# Substitution Trials on a Nanobody Directed at a Bacterial DUF1697 Domain

## Target, site and starting binder

The target is a DUF1697 domain-containing protein from bacteria; the name marks it as a domain of unknown function.

Target sequence: MGGNCRGNPFTDEAKSDAAHLLVVFLKGAPDRKKVITLEKAIVGREHIHAKGRQLYIVYPDGIGRSRLTNSLIERKLETDGTARNWNTMLKVAALTA

The site combines three kinds of surface. Leu22, Tyr59, Ile63 and Ile73 offer greasy contacts; Arg65, Arg84 and Lys91 make much of the rest basic; and Ala19, His20, Asn70, Asn85 and Asn87 supply polar groups, some from the backbone.

The binder is a nanobody, a single antibody domain that contacts its target mainly through its CDR loops. Residues are numbered sequentially along each chain, not by an antibody scheme.

Starting binder sequence: DVQLVESGGGLVNPGGSLRLSCAASGRTISDYNMGWFRQAPGKEREFVVAIVGSFAIDDAVSLEGRFTISRDNAKNTVYLQINSLRPEDTAVYYCASVDLRDDGNFSSVSGYDYWGQGTLVTVSS

Here is the predicted structure of the unmutated complex.
Amino acid sequence: MGGNCRGNPFTDEAKSDAAHLLVVFLKGAPDRKKVITLEKAIVGREHIHAKGRQLYIVYPDGIGRSRLTNSLIERKLETDGTARNWNTMLKVAALTA
Amino acid sequence: DVQLVESGGGLVNPGGSLRLSCAASGRTISDYNMGWFRQAPGKEREFVVAIVGSFAIDDAVSLEGRFTISRDNAKNTVYLQINSLRPEDTAVYYCASVDLRDDGNFSSVSGYDYWGQGTLVTVSS
């Protein structure tokens, strides 16, 4: 799996808080309405950005207790996904360069 | 404080599968982020996979999806399923935990407060 780091809009978080930046690789690309529905379901300070079959998520208050859970994401986007942290994405980019 | 005890290691043939267990006591694993690390002879301990909150997060490139973490809260146990075993998977495998709120370094040894003693997996060459 080759990662494309250029789709990440959270460049400040990538530099300063990479452990709390996740990339979820989705089995299918969610349509815009589903992404908006997911955004409206966020009750904390998390931010999301969807590009193709990738969902970028920042967790300013941490991942462990966040209510923006994997199951909520899969339900609202109606597709399954696999999460990677940003540091894993950097390893993938280095290997494919 | 939580105590972690790994088990399930042993000698396996290449291409085989193995399930490691990490039994926890003292505290419930639902209060922790849980990780698996491994240390091959002569190498530093390296991250394999973790459950961080609701996410299973792994190093997909180097592990090729062969490592799956799961947990059973009723048994207070975390599992590591290893498939398609290769000689380079030979290592001591360690289970680790840290409070759910401490997830800033979950892919690093320094990100975990509690560690098991390890279980040895040897894949014949």

In the starting complex, CDR2 supplies Phe55, which sits among target Leu22, Tyr59, Ile63 and Ile73, while binder Asp58 and Asp59 form salt bridges with target Arg84 and Lys91. In CDR3, binder Asp103 hydrogen-bonds to target His20 and to the backbone of Ile63 and Gly64. Structures and binding effects alike are computed, and however plausible they look, they remain predictions.

Each trial alters the incumbent, the best design so far, and is compared with it.

## 1. Trial 1: CDR3 positions 99, 101 and 110

The substitutions are p.Asp99Arg, p.Arg101Glu and p.Ser110Asn. In the starting binder, Arg101 lies against target Arg65 despite their like charges; Asp99 and Ser110 have no steady target contact.

The triple substitution yields a binder that, compared to the starting design, is predicted to grip the target more firmly, and it becomes the incumbent. Glu101 now forms a salt bridge with target Arg65, although Arg99 brings a new like charge near the same residue. Replacing repulsion with attraction at position 101 is a plausible reason, but the three changes are not separated.

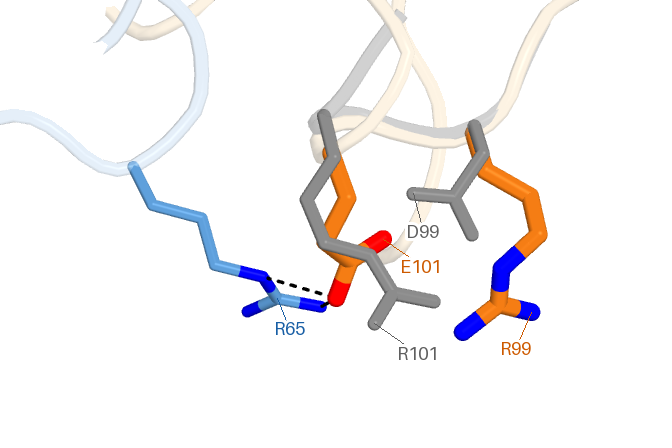
Close-up of p.Arg101Glu and p.Asp99Arg near target Arg65, with the old side chains in gray, the new ones in orange and the target in blue. Dashes in these pictures mark polar contacts in a single prediction; the text counts only contacts that most of the models share.

## 2. Trial 2: CDR3 positions 104 and 106

The substitutions are p.Gly104Leu and p.Phe106Trp. Binder Gly104 only grazes target Ala19 and His20, while Phe106 rests against Ala19 and Asn85.

Quick pass on the pair: it is predicted to hurt binding, and the incumbent stays. Leu104 gains contact with target His20, but Trp106 keeps only Asn85, and binder Ile57 also loses Asn85. Two larger side chains may fit this stretch poorly, though the trial cannot say which matters more.

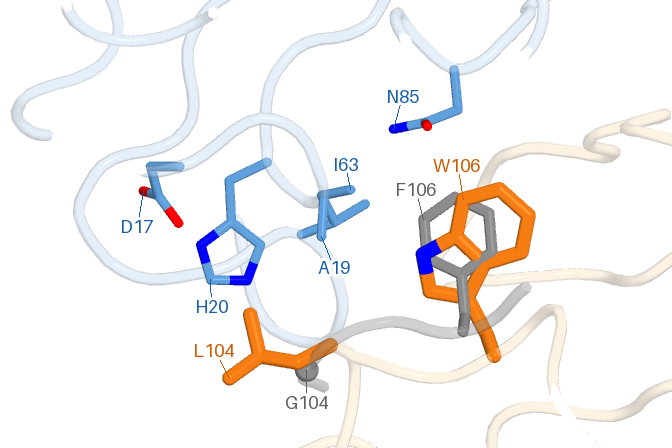
Close-up of p.Phe106Trp and p.Gly104Leu with target Asp17, Ala19, His20, Ile63 and Asn85.

## 3. Trial 3: CDR3 positions 101 and 106

The substitutions are p.Glu101Arg and p.Phe106Tyr. Binder Glu101 holds its salt bridge with target Arg65, and Phe106 lies against Ala19 and Asn85.

The double substitution yields a binder predicted to grip the target about as firmly as the incumbent, which is retained. Arg101 restores the like charge near target Arg65, and binder Ile57 loses contact with Arg84. Tyr106 keeps its predecessor's contacts and adds hydrogen bonds to Asn85 and to the backbone of Ala19. The new polar contacts may offset the lost salt bridge.

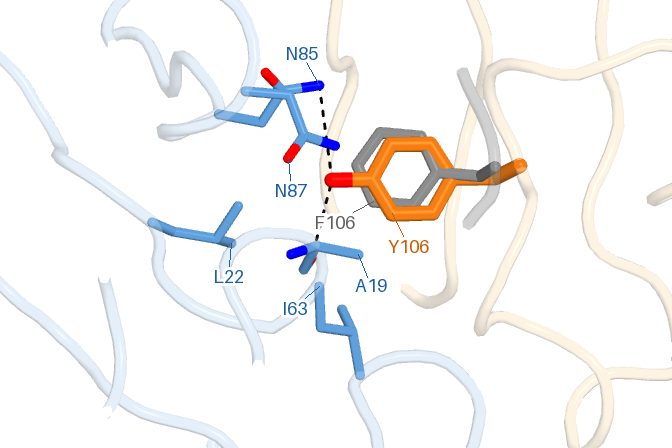
Close-up of p.Phe106Tyr with target Ala19, Leu22, Ile63, Asn85 and Asn87.

## 4. Trial 4: CDR2 position 58

The substitution is p.Asp58Lys. In the incumbent, binder Asp58 forms a salt bridge with target Arg84.

With Lys58, the binder is predicted to bind the target less tightly, and the incumbent stays. Lys58 sits against target Thr82 and pairs backbone to backbone with Ala83, but the salt bridge to Arg84 is gone, as is that between binder Asp59 and target Lys91. A positive side chain is probably ill suited to this basic part of the target.

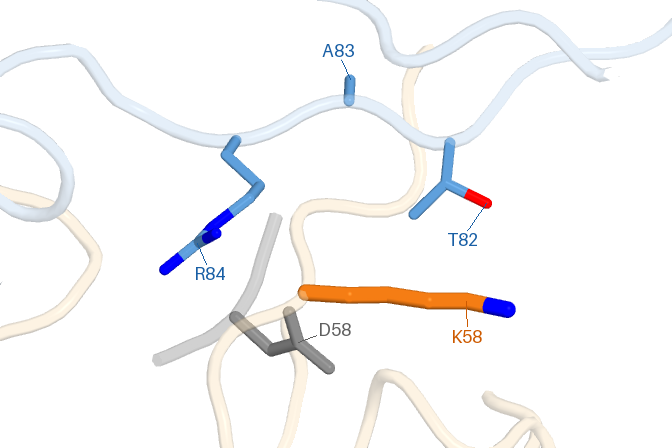
Close-up of p.Asp58Lys with target Thr82, Ala83 and Arg84.

## 5. Trial 5: CDR3 positions 103, 105 and 106

The substitutions are p.Asp103Ser, p.Asn105Asp and p.Phe106Tyr. Binder Asp103 hydrogen-bonds to target His20 and to the backbone of Ile63 and Gly64, and touches Gly62. Asn105 grazes Ala19 and Asn87; Phe106 rests against Ala19 and Asn85.

Computed triple substitution against the incumbent: the predicted outcome is negative for binding, and the incumbent stays. Ser103 keeps no steady target contact, whereas Asp105 touches Ala19 and Tyr106 adds a hydrogen bond to Asn85. Serine, shorter and uncharged, probably cannot replace aspartate's network, though the other two changes may contribute.

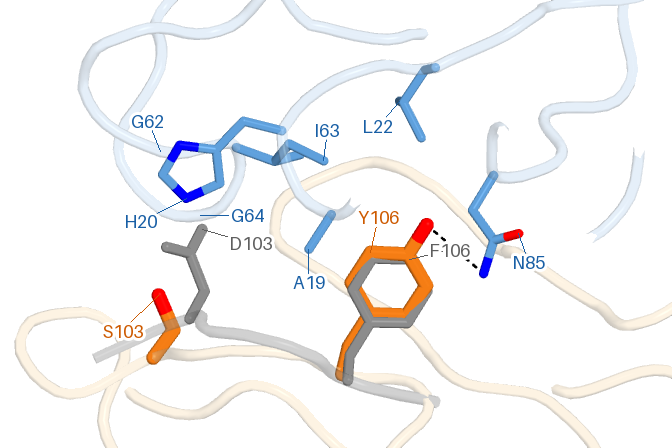
Close-up of p.Phe106Tyr and p.Asp103Ser with target Ala19, His20, Leu22, Gly62, Ile63, Gly64 and Asn85.

## 6. Trial 6: CDR2 position 58

The substitution is p.Asp58Pro, at the position where binder Asp58 bridges to target Arg84.

When Pro58 is introduced, the complex with the target is predicted to be tighter, and this design becomes the incumbent. Pro58 itself only grazes target Ala83 and Thr88. Binder Leu63 now touches Arg84 and binder Asp103 touches Ile63, while binder Ala60 and Val61 lose contacts with Arg84 and Val92. The contacts do not explain the gain; proline's rigidity may help hold the loop, but that is conjecture.

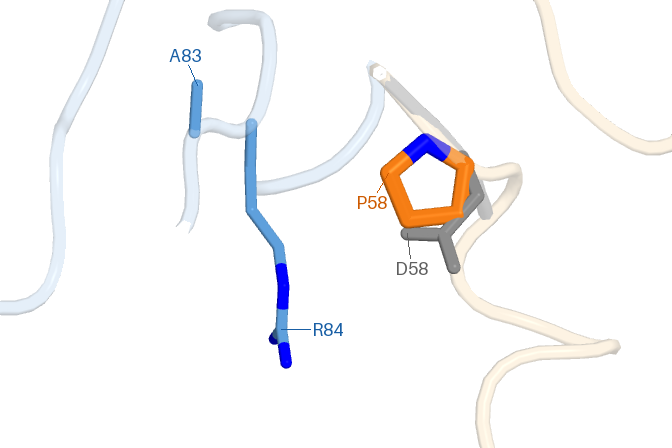
Close-up of p.Asp58Pro with target Ala83 and Arg84.

## 7. Trial 7: CDR2 position 53

The substitution is p.Gly53Asp. Binder Gly53 lies at the edge of target Ile63 and Gly64, with little direct contact.

Asp53 yields a binder that, compared to the incumbent, is predicted to grip the target far less firmly; the incumbent stays. The model does not place the altered binder reliably, so no new contacts can be read. Glycine has no side chain, and adding one here may crowd the loop against the target.

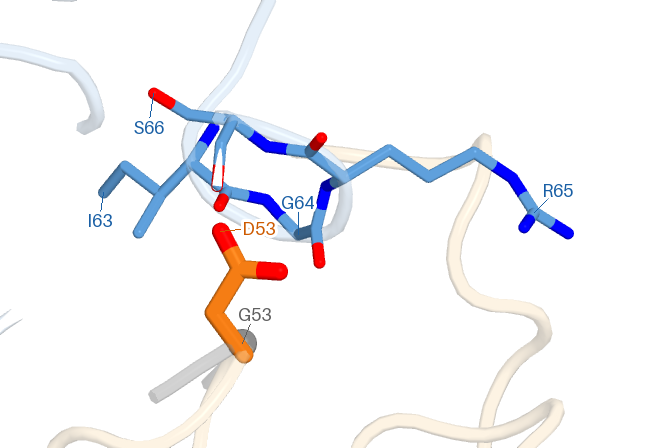
Close-up of p.Gly53Asp, laid onto the earlier design's pose, with target Ile63, Gly64, Arg65 and Ser66.

## 8. Trial 8: CDR3 position 105

The substitution is p.Asn105Pro. Binder Asn105 has no steady target contact in the incumbent.

Quick pass on Pro105: it is predicted to hurt binding badly, and the incumbent stays. Pro105 makes no steady contact either, but its surroundings change. Binder Asp103 loses Gly62 and its hydrogen bond to the backbone of Ile63, and binder Ile57 loses Leu22; a new salt bridge between binder Asp31 and target Arg65 does not compensate. Proline's rigidity may disturb CDR3 in this sequence context.

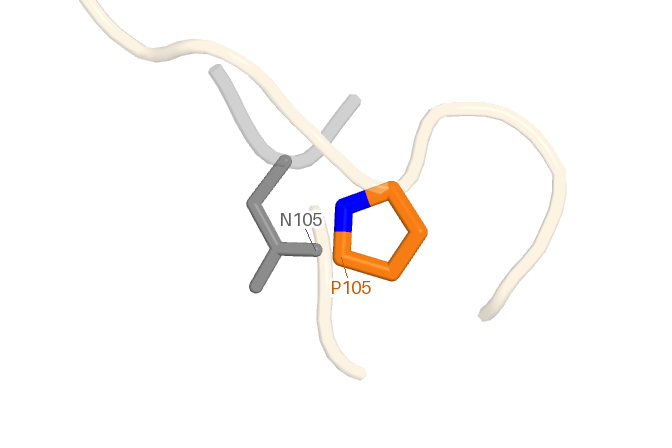
Close-up of p.Asn105Pro, with no target residue close enough to be drawn.

## 9. Trial 9: CDR2 position 54

The substitution is p.Ser54Glu. Binder Ser54 touches target Thr69 and hydrogen-bonds to the backbone of Asn70.

Glu54 yields a binder predicted to grip the target less firmly than the incumbent, which stays. The new side chain still touches Thr69 and hydrogen-bonds to Thr69 and Ser71, including the backbone of Ser71, but the bond to Asn70 is lost. More hydrogen bonds do not bring a better prediction here; the larger, charged side chain may suit this spot less well than compact serine.

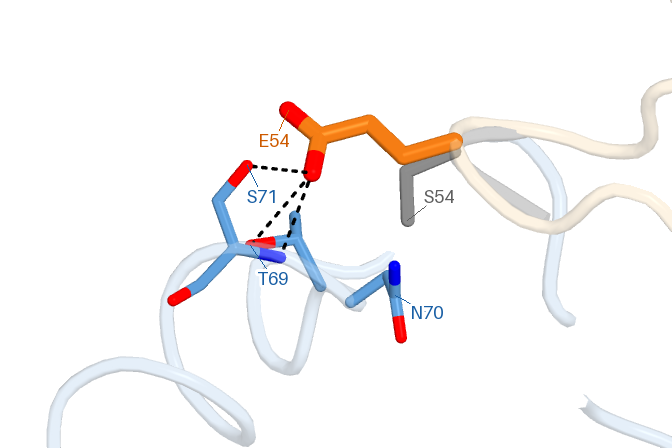
Close-up of p.Ser54Glu with target Thr69, Asn70 and Ser71.

## 10. Trial 10: positions 28, 105 and 106

The substitutions are p.Thr28Ser in CDR1 and p.Asn105Pro and p.Phe106Gln in CDR3. Binder Thr28 and Asn105 have no steady target contact; Phe106 rests against target Ala19 and Asn85.

With all three, the binder is predicted to bind the target much less tightly, and the incumbent stays. Gln106 hydrogen-bonds to the backbone of Ala19 but loses Asn85, and Pro105 only grazes Ala19. Binder Asp103 loses its contacts with Gly62 and Ile63, and binder Ile57 loses Leu22. Pro105 alone is predicted to be similarly harmful on this incumbent, so it may account for much of the loss, but the combination leaves this open.

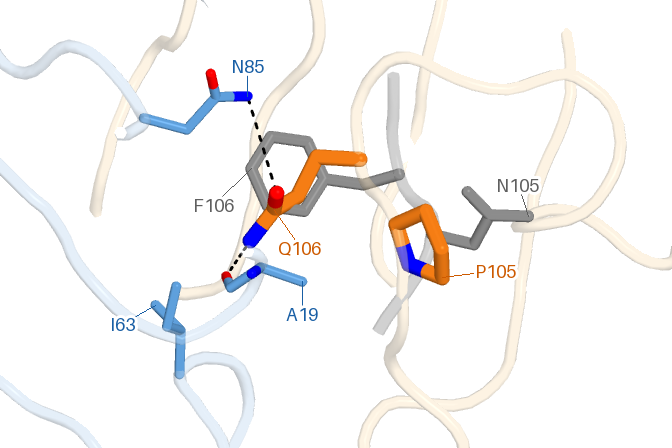
Close-up of p.Phe106Gln and p.Asn105Pro with target Ala19, Ile63 and Asn85.

## 11. Trial 11: CDR2 positions 53, 54 and 57

The substitutions are p.Gly53Ser, p.Ser54Thr and p.Ile57Leu. Binder Gly53 skirts target Ile63 and Gly64, Ser54 contacts Thr69 and the backbone of Asn70, and Ile57 rests against Leu22, Arg84 and Asn85.

Computed triple substitution against the incumbent: the predicted outcome is strongly negative for binding, and the incumbent stays. The modelled placement is too uncertain to yield contacts. Added bulk at positions 53 and 54 may crowd the loop, but no single change can be blamed.

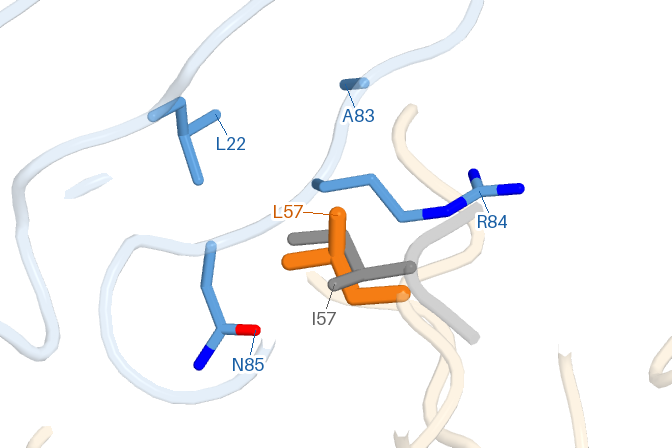
Close-up of p.Ile57Leu with target Leu22, Ala83, Arg84 and Asn85.

## 12. Trial 12: positions 53 and 107

The substitutions are p.Gly53Asp in CDR2 and p.Ser107Asp in CDR3. Binder Gly53 skirts target Ile63 and Gly64; Ser107 barely reaches Asn85.

When both are introduced, the complex with the target is predicted to be much weaker, and the incumbent stays. Asp107 hydrogen-bonds to Asn85 and Asn87. Asp53 touches Thr69 and hydrogen-bonds to the backbone of Asn70, contacts that binder Ser54 gives up, and binder Glu101 loses its salt bridge with Arg65. A side chain at position 53 may displace its neighbours, although Asp107 is not tested alone.

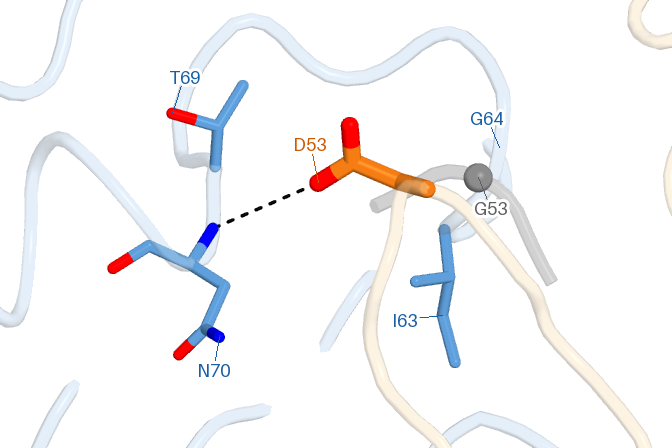
Close-up of p.Gly53Asp with target Ile63, Gly64, Thr69 and Asn70.

## 13. Trial 13: CDR3 positions 106, 112 and 113

The substitutions are p.Phe106Gln, p.Tyr112Trp and p.Asp113His. Binder Phe106 rests against target Ala19 and Asn85; Tyr112 and Asp113 have no steady target contact.

The triple substitution yields a binder that, compared to the incumbent, is predicted to grip the target more firmly, and it becomes the new incumbent. Gln106 hydrogen-bonds to Asn85 and to the backbone of Ala19, and binder Ser107 gains a hydrogen bond to Asn85. Trp112 and His113 still make no steady contact. A polar side chain plausibly suits the polar groups near position 106, but the three changes remain unseparated.

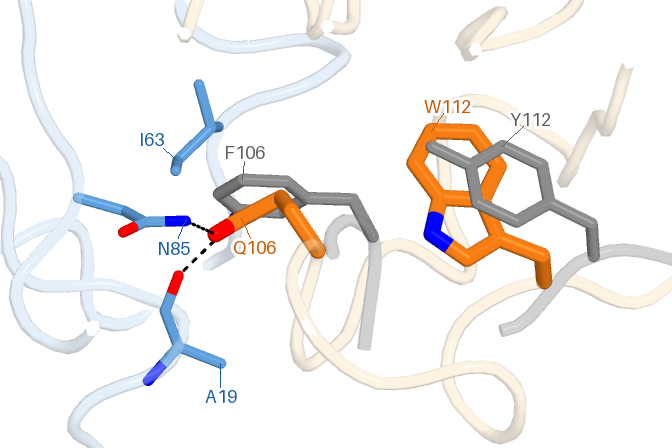
Close-up of p.Phe106Gln and p.Tyr112Trp with target Ala19, Ile63 and Asn85.

## 14. Trial 14: positions 55, 59 and 104

The substitutions are p.Phe55Leu and p.Asp59Asn in CDR2 and p.Gly104Ile in CDR3. Binder Phe55 fills the hollow lined by target Leu22, Tyr59, Ile63, Asn70, Ile73 and Ala83; Asp59 forms a salt bridge with Lys91; Gly104 grazes Ala19.

Quick pass on the trio: it is predicted to hurt binding severely, and the incumbent stays. No dependable placement emerges, so new contacts cannot be described. Leucine is smaller and not aromatic, and asparagine lacks the charge that pairs with lysine; either loss could matter, as could the bulk at position 104.

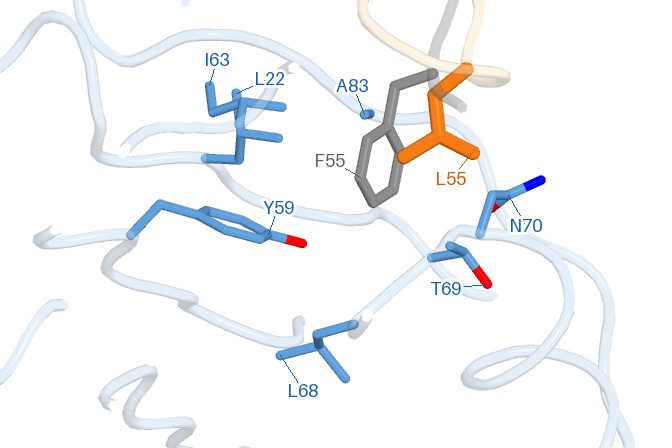
Close-up of p.Phe55Leu, laid onto the earlier design's pose, with target Leu22, Tyr59, Ile63, Leu68, Thr69, Asn70 and Ala83.

## 15. Trial 15: CDR1 position 28

The substitution is p.Thr28Ser. Binder Thr28 has no steady target contact.

Ser28 yields a binder predicted to grip the target about as firmly as the incumbent, which is retained. Ser28 makes no steady contact either, and the two side chains are similar small alcohols, so little change is unsurprising.

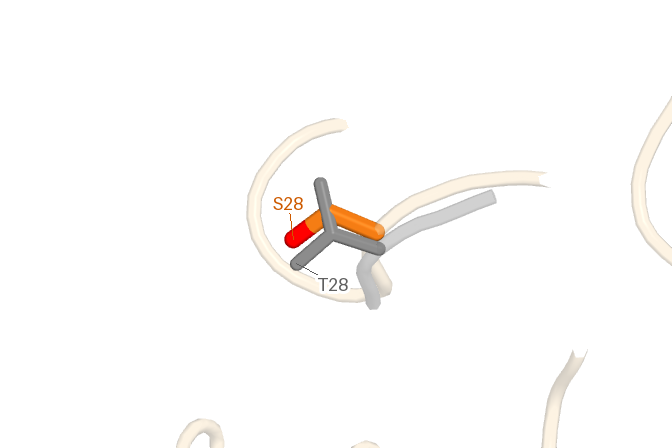
Close-up of p.Thr28Ser, with no target residue close enough to be drawn.

## 16. Trial 16: CDR2 position 53

The substitution is p.Gly53Ser. Binder Gly53 again lies at the edge of target Ile63 and Gly64.

With Ser53, the binder is predicted to bind the target much less tightly, and the incumbent stays. Ser53 presses against both Ile63 and Gly64, but binder Ser54 loses Thr69. Even a small side chain may be too much here, so an added contact need not mean a better fit.

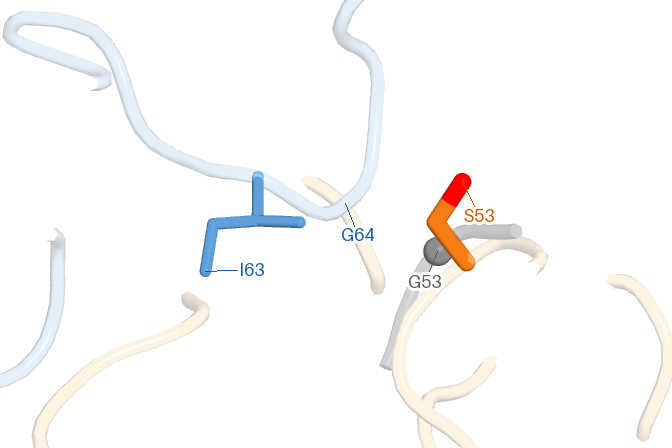
Close-up of p.Gly53Ser with target Ile63 and Gly64.

## 17. Trial 17: positions 56 and 105

The substitutions are p.Ala56Val in CDR2 and p.Asn105Pro in CDR3. Binder Ala56 grazes target Ala83; Asn105 hydrogen-bonds to Asn87.

Computed double substitution against the incumbent: the predicted outcome is positive for binding, and this design becomes the incumbent. Val56 still only grazes Ala83, while Pro105 exchanges the hydrogen bond for contact with Ala19. Pro105 is predicted to be harmful in the earlier Phe106 background, so its effect appears to depend on context. Whether Val56, the altered CDR3 or both make the difference is unresolved.

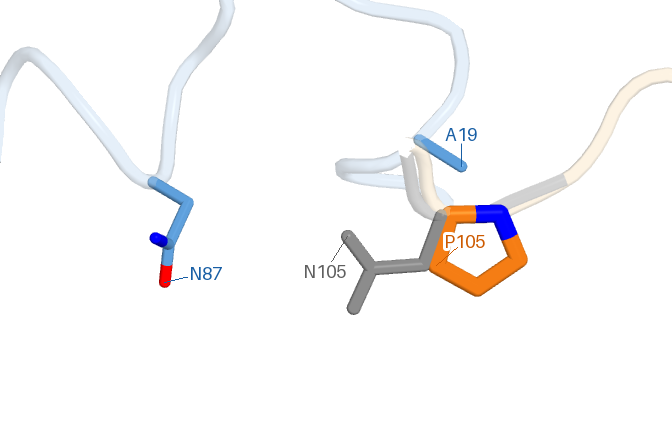
Close-up of p.Asn105Pro with target Ala19 and Asn87.

## The final design

The design from Trial 17 is the overall best, and it is predicted to bind far better than the starting binder.

Final binder sequence: DVQLVESGGGLVNPGGSLRLSCAASGRTISDYNMGWFRQAPGKEREFVVAIVGSFVIPDAVSLEGRFTISRDNAKNTVYLQINSLRPEDTAVYYCASVRLEDDGPQSSVNGWHYWGQGTLVTVSS

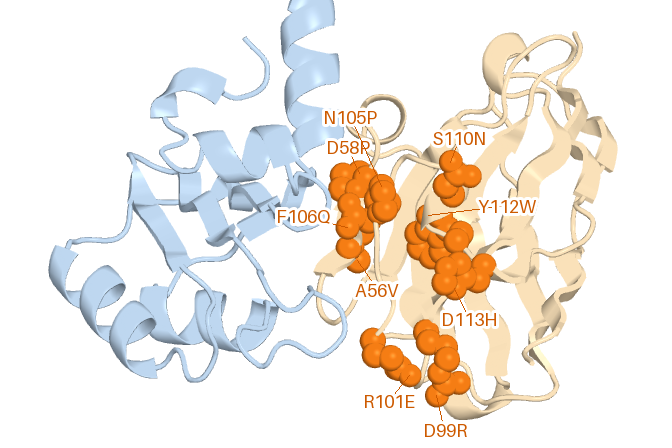
The whole final complex, with the target in pale blue, the binder in pale orange and the side chains that differ from the start shown as orange spheres.

## What this target wants from a binder

The predictions favor a CDR2 that places an aromatic side chain, Phe55, among target Leu22, Tyr59, Ile63 and Ile73. Its only replacement, leucine, is tested alongside other changes, so the preference is likely rather than proven. Beside it, position 53 is best left as glycine: aspartate and serine each bring a large predicted loss when tried alone. Position 54 favors small serine over glutamate, and position 58 favors proline over aspartate, with lysine worst of the three.

Acidic side chains suit the basic surface, but not everywhere. Binder Asp59 pairs with target Lys91, and Glu101 with Arg65, yet reversing Glu101 together with p.Phe106Tyr costs little, so that salt bridge may not be essential. Binder Asp103 appears valuable for its bonds to target His20 and the backbone of Ile63 and Gly64, although its replacement is never isolated.

At position 106, a side chain able to hydrogen-bond with target Asn85 and the backbone of Ala19 looks promising. Glutamine appears in a better design, but also in a far worse one that carries Pro105. Proline at position 105 should therefore be judged only together with its neighbours. The predictions also advise against added bulk at position 104, with the caution that it is tried only in combinations. More broadly, extra contacts do not guarantee a better prediction: here, keeping the CDR2 loop uncrowded seems to matter as much as adding new bonds.